A binder for this site on the DUF6538 domain-containing protein from Aquitalea sp. LB_tupeE faces a mixed chemical surface. Acidic and basic side chains crowd together along a helix, beside a strand bearing hydrophobic groups. Covering such a surface takes water away from its charges, so close packing has to be balanced against their need for polar partners.

Target sequence: MSKTAHVVRRGAVYYYRLRVPADLLEHYGKDEIIFSLKTKDAAEAKLKAADEGLRLQGEFSVLRQAMKANLVSGLTP

Starting nanobody: DVQLVESGGGLVQPGGSLRLSCAYSGSGITLKAADWYRQAPGKERELVAGIYIFQSRSADSTNYADSVKGRFTISRDSAKNTVYLQMNSLKPEDTAVYYCNADFYIPYSIESYWGQGTQVTVSS

Residues are numbered sequentially along each chain, without an antibody numbering scheme. All structures and binding changes here come from computer predictions, with nothing measured in the lab. Each mutant is built on the running best, initially the starting nanobody, and compared with it.

## Mutant 1: D35L and S56G

With D35L in CDR1 and S56G in CDR2, predicted affinity falls sharply. Binder D35 forms a salt bridge with target K38, and binder S56 hydrogen-bonds to target D51 through both backbone and side chain. Leucine has no charge and glycine no hydroxyl, so either loss could matter. The mutant has no reliable pose to inspect.

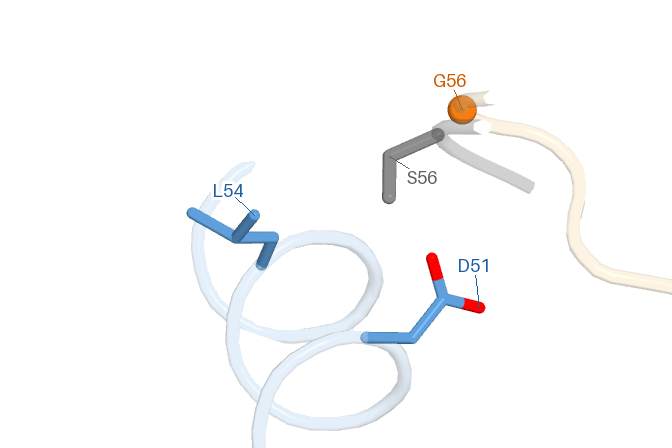
S56G overlaid on the earlier pose near target D51 and L54, with the old side chain gray, the new one orange and target residues blue. Only one of the repeated predictions is pictured each time, with dashes for its possible hydrogen bonds; the text counts only contacts that most of the models share.

## Mutant 2: F54H

F54H, in CDR2, is predicted to weaken binding. The phenylalanine lies against L47, K48 and D51 on the target helix. Histidine is more polar and may suit their hydrocarbon portions less well, though its placement is uncertain.

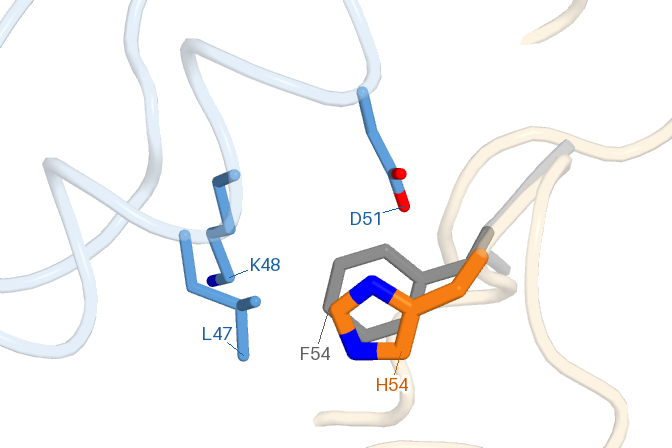
F54H with target L47, K48 and D51.

## Mutant 3: I53F, R57Y and D103N

Combining I53F and R57Y in CDR2 with D103N in CDR3 makes the modelled interaction much weaker. Binder I53 and R57 only graze target D51 and L47, respectively, while binder D103 pairs with target K38. The lost charge or the new rings could be responsible, and no dependable pose emerges to tell them apart.

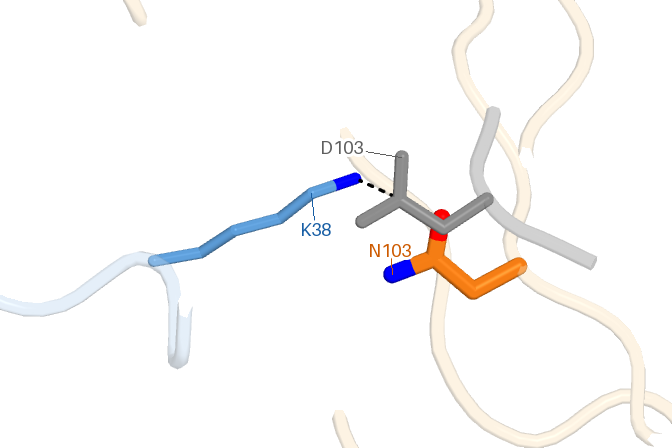
D103N beside target K38.

## Mutant 4: Y105F

The CDR3 mutant Y105F is predicted to bind worse. Both rings rest against target E52 and R55, but only tyrosine hydrogen-bonds to E52. Because the packing survives, the comparison suggests that this carboxylate needs a polar partner.

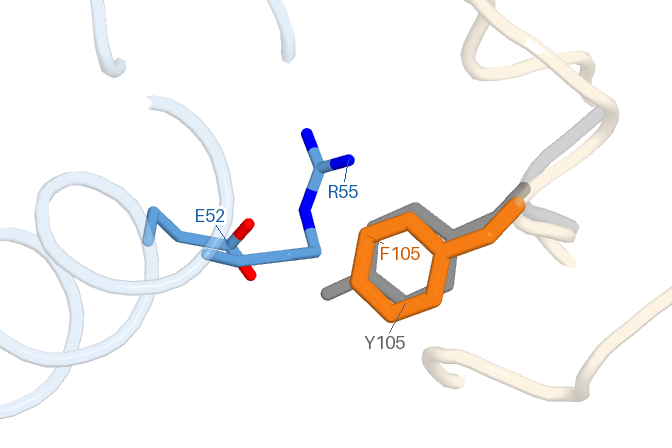
Y105F with target E52 and R55.

## Mutant 5: Y52L, F54M and D103S

Y52L and F54M in CDR2, together with D103S, are predicted to weaken binding greatly. Binder Y52 packs against target K48 and hydrogen-bonds to target E52, a bond leucine cannot make. The mutant also gives up the ring at binder position 54 and the charge facing target K38. No credible pose results, and the blame cannot be divided.

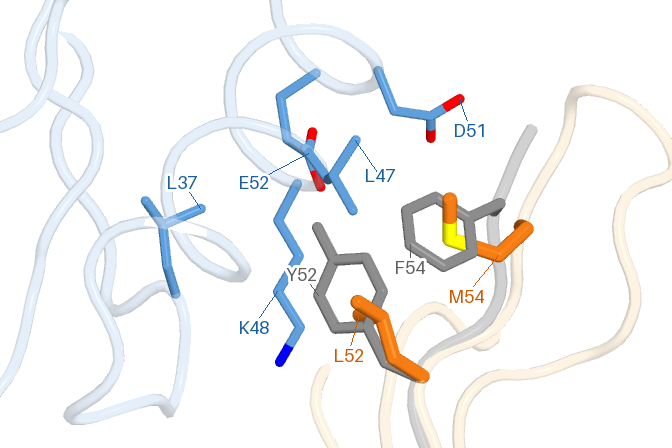
Y52L and F54M overlaid on the earlier pose, with target L37, L47, K48, D51 and E52.

## Mutant 6: I53V, F54L and D103E

With I53V, F54L and D103E, predicted affinity rises, and this becomes the running best. Valine grazes target D51 as isoleucine did. Leucine keeps target K48 and D51 but loses L47, and glutamate merely brushes target K38, without the former salt bridge.

Meanwhile, binder Y52 gains packing against target L37 and K38. The smaller CDR2 side chains may let it settle closer, but no single change can take the credit.

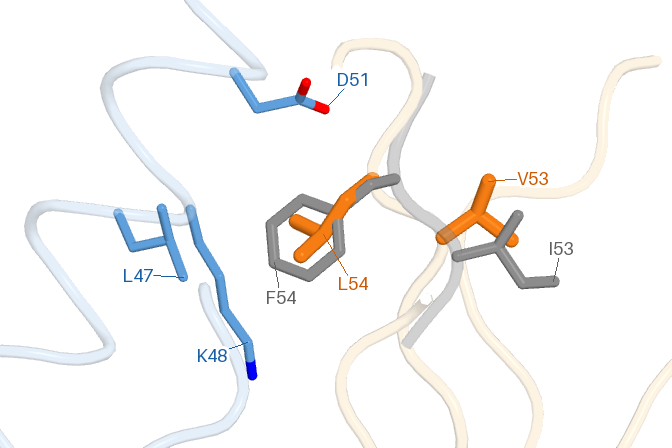
F54L and I53V with target L47, K48 and D51.

## Mutant 7: K32D

K32D, in CDR1, is predicted to bind far worse. In the running best, this lysine lies along target F35 and hydrogen-bonds to the backbone of target S36. Aspartate is short and oppositely charged, so it probably serves neither role, although the mutant cannot be placed with confidence.

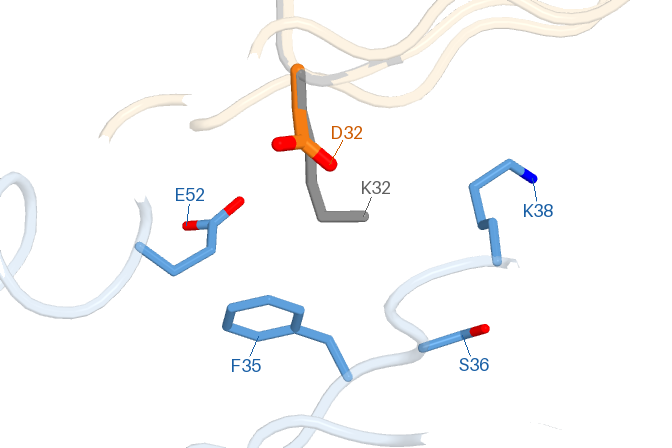
K32D overlaid on the earlier pose, with target F35, S36, K38 and E52.

## Mutant 8: L54F, Y105T and Y108R

The modelled interaction gets much weaker with L54F plus the CDR3 changes Y105T and Y108R, and the pose becomes uncertain. Threonine probably cannot span target E52 and R55 as tyrosine does. Arginine brings a charge where binder Y108 meets target H27, Y28 and L63. The starting design accommodates F54, so the CDR3 changes are likelier suspects.

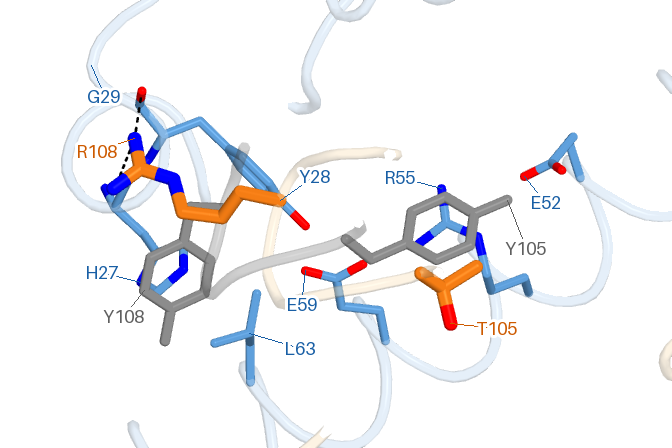
Y108R and Y105T with target H27, Y28, E52, R55 and L63.

## Mutant 9: Y52H

Predicted affinity falls steeply with Y52H. The tyrosine now contacts target L37, K38 and K48 while bonding to target E52. Histidine can donate a hydrogen bond too, but may be too short to do both jobs. There is no trustworthy pose to confirm this.

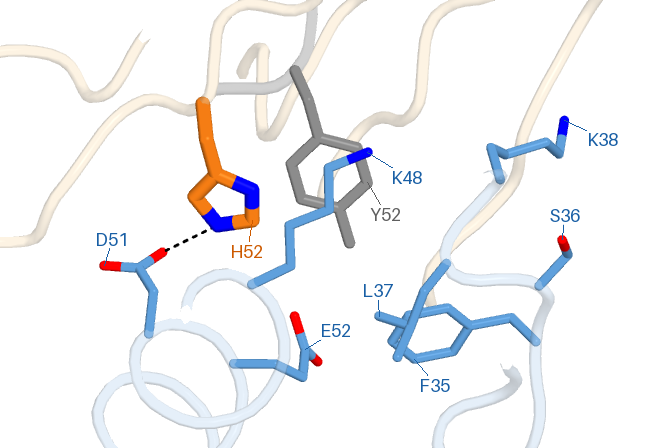
Y52H with target L37, K38, K48 and E52.

## Mutant 10: Y52A and Y105G

Y52A with Y105G is predicted to bind much worse, and yields no settled pose. Both binder tyrosines hydrogen-bond to target E52 and pack around it. Alanine and glycine remove the rings and hydroxyls together, presumably leaving this region poorly covered.

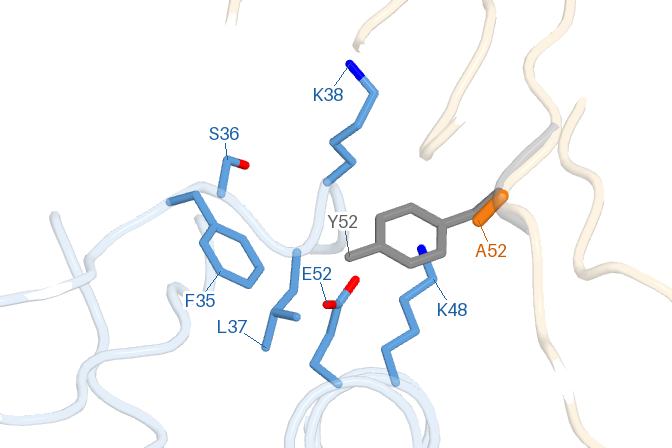
Y52A overlaid on the earlier pose, with target L37, K38, K48 and E52.

## Mutant 11: Y52P

Y52P is predicted to weaken binding severely. Proline offers no hydroxyl for target E52 and little reach toward target L37, K38 and K48. It may also distort CDR2, but the pose is too uncertain to say.

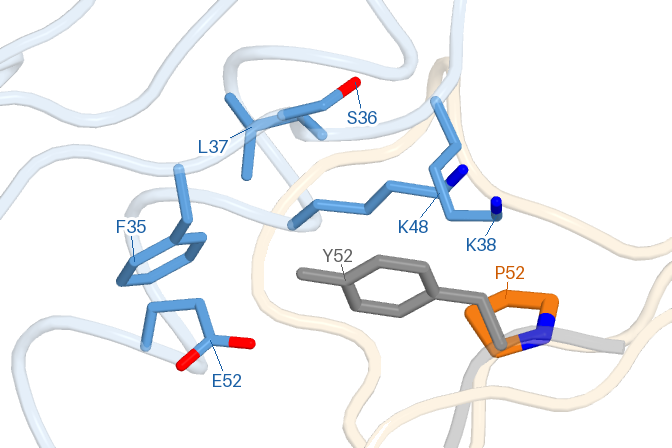
Y52P overlaid on the earlier pose, with target L37, K38, K48 and E52.

## Mutant 12: S56Y

With S56Y, the modelled interaction gets stronger, and the change is carried forward. Serine's side-chain hydrogen bond to target D51 goes, but the backbone bond stays, and the new ring lies against target D51, L54 and R55. The added packing apparently outweighs the lost bond, since even charged residues offer surface for a ring to cover.

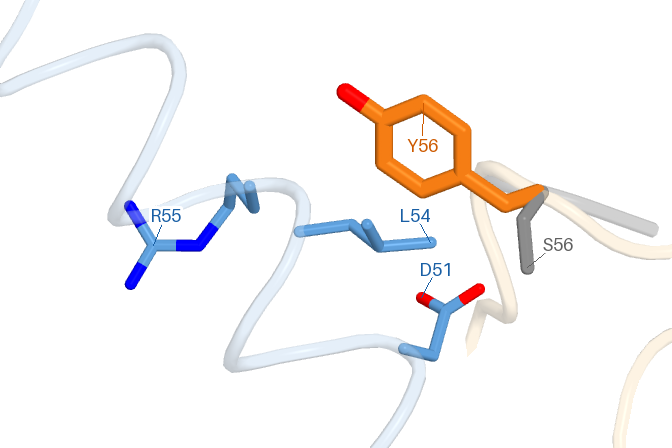
S56Y with target D51, L54 and R55.

## Mutant 13: Y52E and Q55K

The CDR2 pair Y52E and Q55K is predicted to bind far worse. The new glutamate forms a salt bridge with target K48 and still touches K38, but loses target L37 and the bond to target E52. Binder Q55 packs against target R55 and makes a backbone hydrogen bond to target D51; lysine only packs against D51.

Elsewhere, binder E103 takes over the salt bridge to target K38 from binder D35, binder K32 loses its bond to target S36, and binder Y56 gains target L47 and K48. The new contacts seem not to repay the disruption.

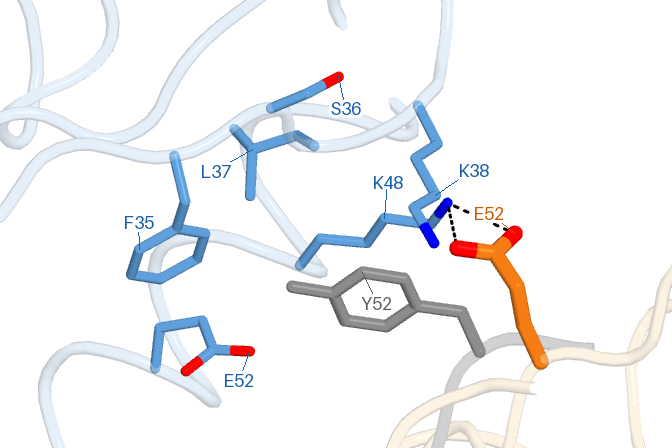
Y52E with target L37, K38, K48 and E52.

## Mutant 14: Q55N and Y56S

Q55N with Y56S brings a large fall in predicted affinity. Both backbone bonds to target D51 survive, and serine regains its side-chain bond. However, asparagine no longer reaches target R55, the ring's packing disappears, and binder L54 and R57 lose the contact they have by now made with target L47. Hydrogen bonds alone appear insufficient along this helix.

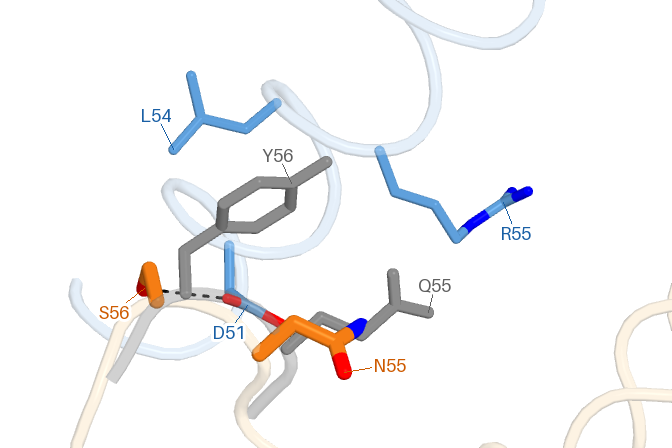
Y56S and Q55N with target D51, L54 and R55.

## Mutant 15: Y108G and I110V

Y108G and I110V, both in CDR3, are predicted to strengthen binding, giving a new running best. Glycine abandons the ring's packing with target H27, Y28 and L63, and only skims target Y28, K30 and E32 to I34. Valine keeps isoleucine's contact with target F35.

Binder P107 now packs against target Y28, and binder E103 against target K38. Less bulk may let the loop fit more closely, though neither change is tested alone.

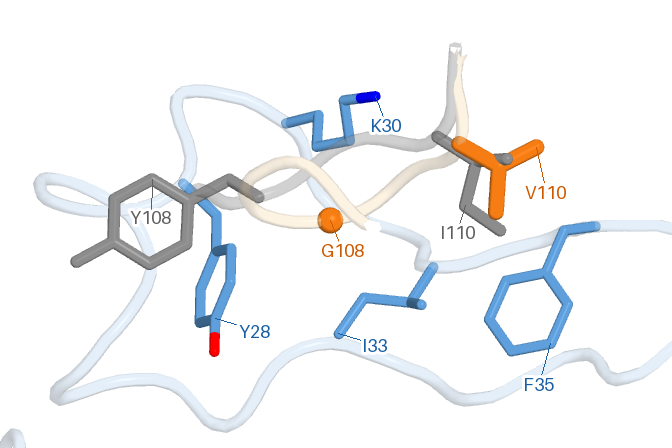
Y108G and I110V with target Y28, K30, I33 and F35, the old binder overlaid on the new pose.

## Mutant 16: Y52F and Y105F

With Y52F and Y105F, the modelled interaction gets weaker. Both rings keep their packing, and binder F105 adds target F35, but neither can hydrogen-bond to target E52. Y105F alone already lowers predicted affinity in an earlier design, so the separate cost of Y52F is unknown.

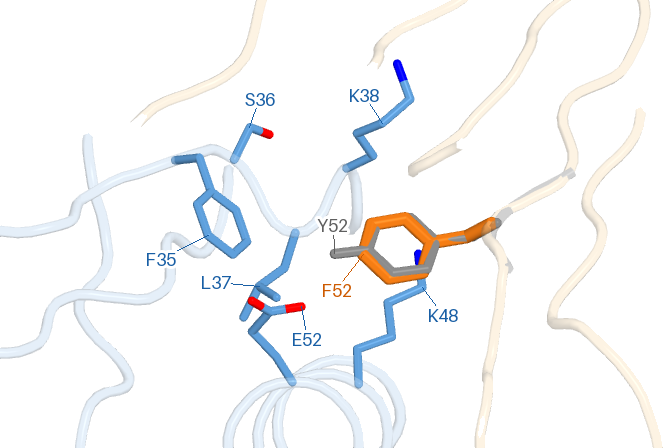
Y52F with target L37, K38, K48 and E52.

## Mutant 17: Y105H

Y105H leaves predicted affinity about the same, so the running best stands. Histidine keeps the hydrogen bond to target E52, adds one to target R55, and packs against target F35 and R55. Binder Y52 takes up the packing against target E52. Set beside phenylalanine, this suggests that position 105 needs a ring able to hydrogen-bond.

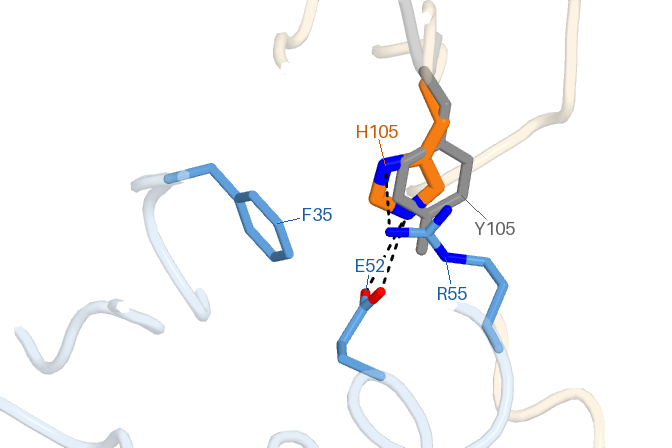
Y105H with target F35, E52 and R55.

## What this target wants

The best design overall is mutant 15, which carries I53V, F54L, S56Y, D103E, Y108G and I110V. It has a confidently modelled interface and is predicted to bind far better than the starting nanobody.

Final sequence: DVQLVESGGGLVQPGGSLRLSCAYSGSGITLKAADWYRQAPGKERELVAGIYVLQYRSADSTNYADSVKGRFTISRDSAKNTVYLQMNSLKPEDTAVYYCNAEFYIPGSVESYWGQGTQVTVSS

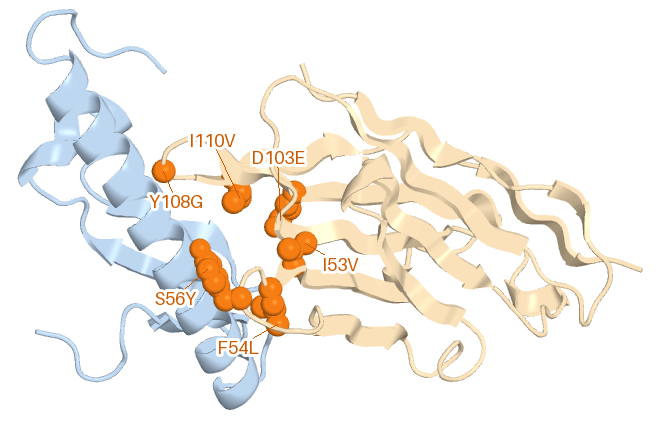
The final complex, with the target pale blue, the binder pale orange and side chains that differ from the start as orange spheres.

The predictions favor polar rings around target E52: tyrosine at binder position 52, and tyrosine or histidine at 105. Along the same helix, they favor tyrosine over serine at binder position 56, in a design where binder L54 and Q55 add packing and the CDR2 backbone bonds to target D51.

They also favor keeping binder K32 against target F35 and S36. Binder D35 supplies a salt bridge to target K38, although its contribution is never isolated. The smaller side chains at binder positions 53, 54, 108 and 110 are supported only in combinations, and the second salt bridge to target K38 appears dispensable.

The changes to avoid, on these predictions, are reversing the charge at binder position 32, putting histidine at 54, replacing tyrosine with histidine or proline at 52, and stripping the hydrogen-bonding groups from the rings that face target E52.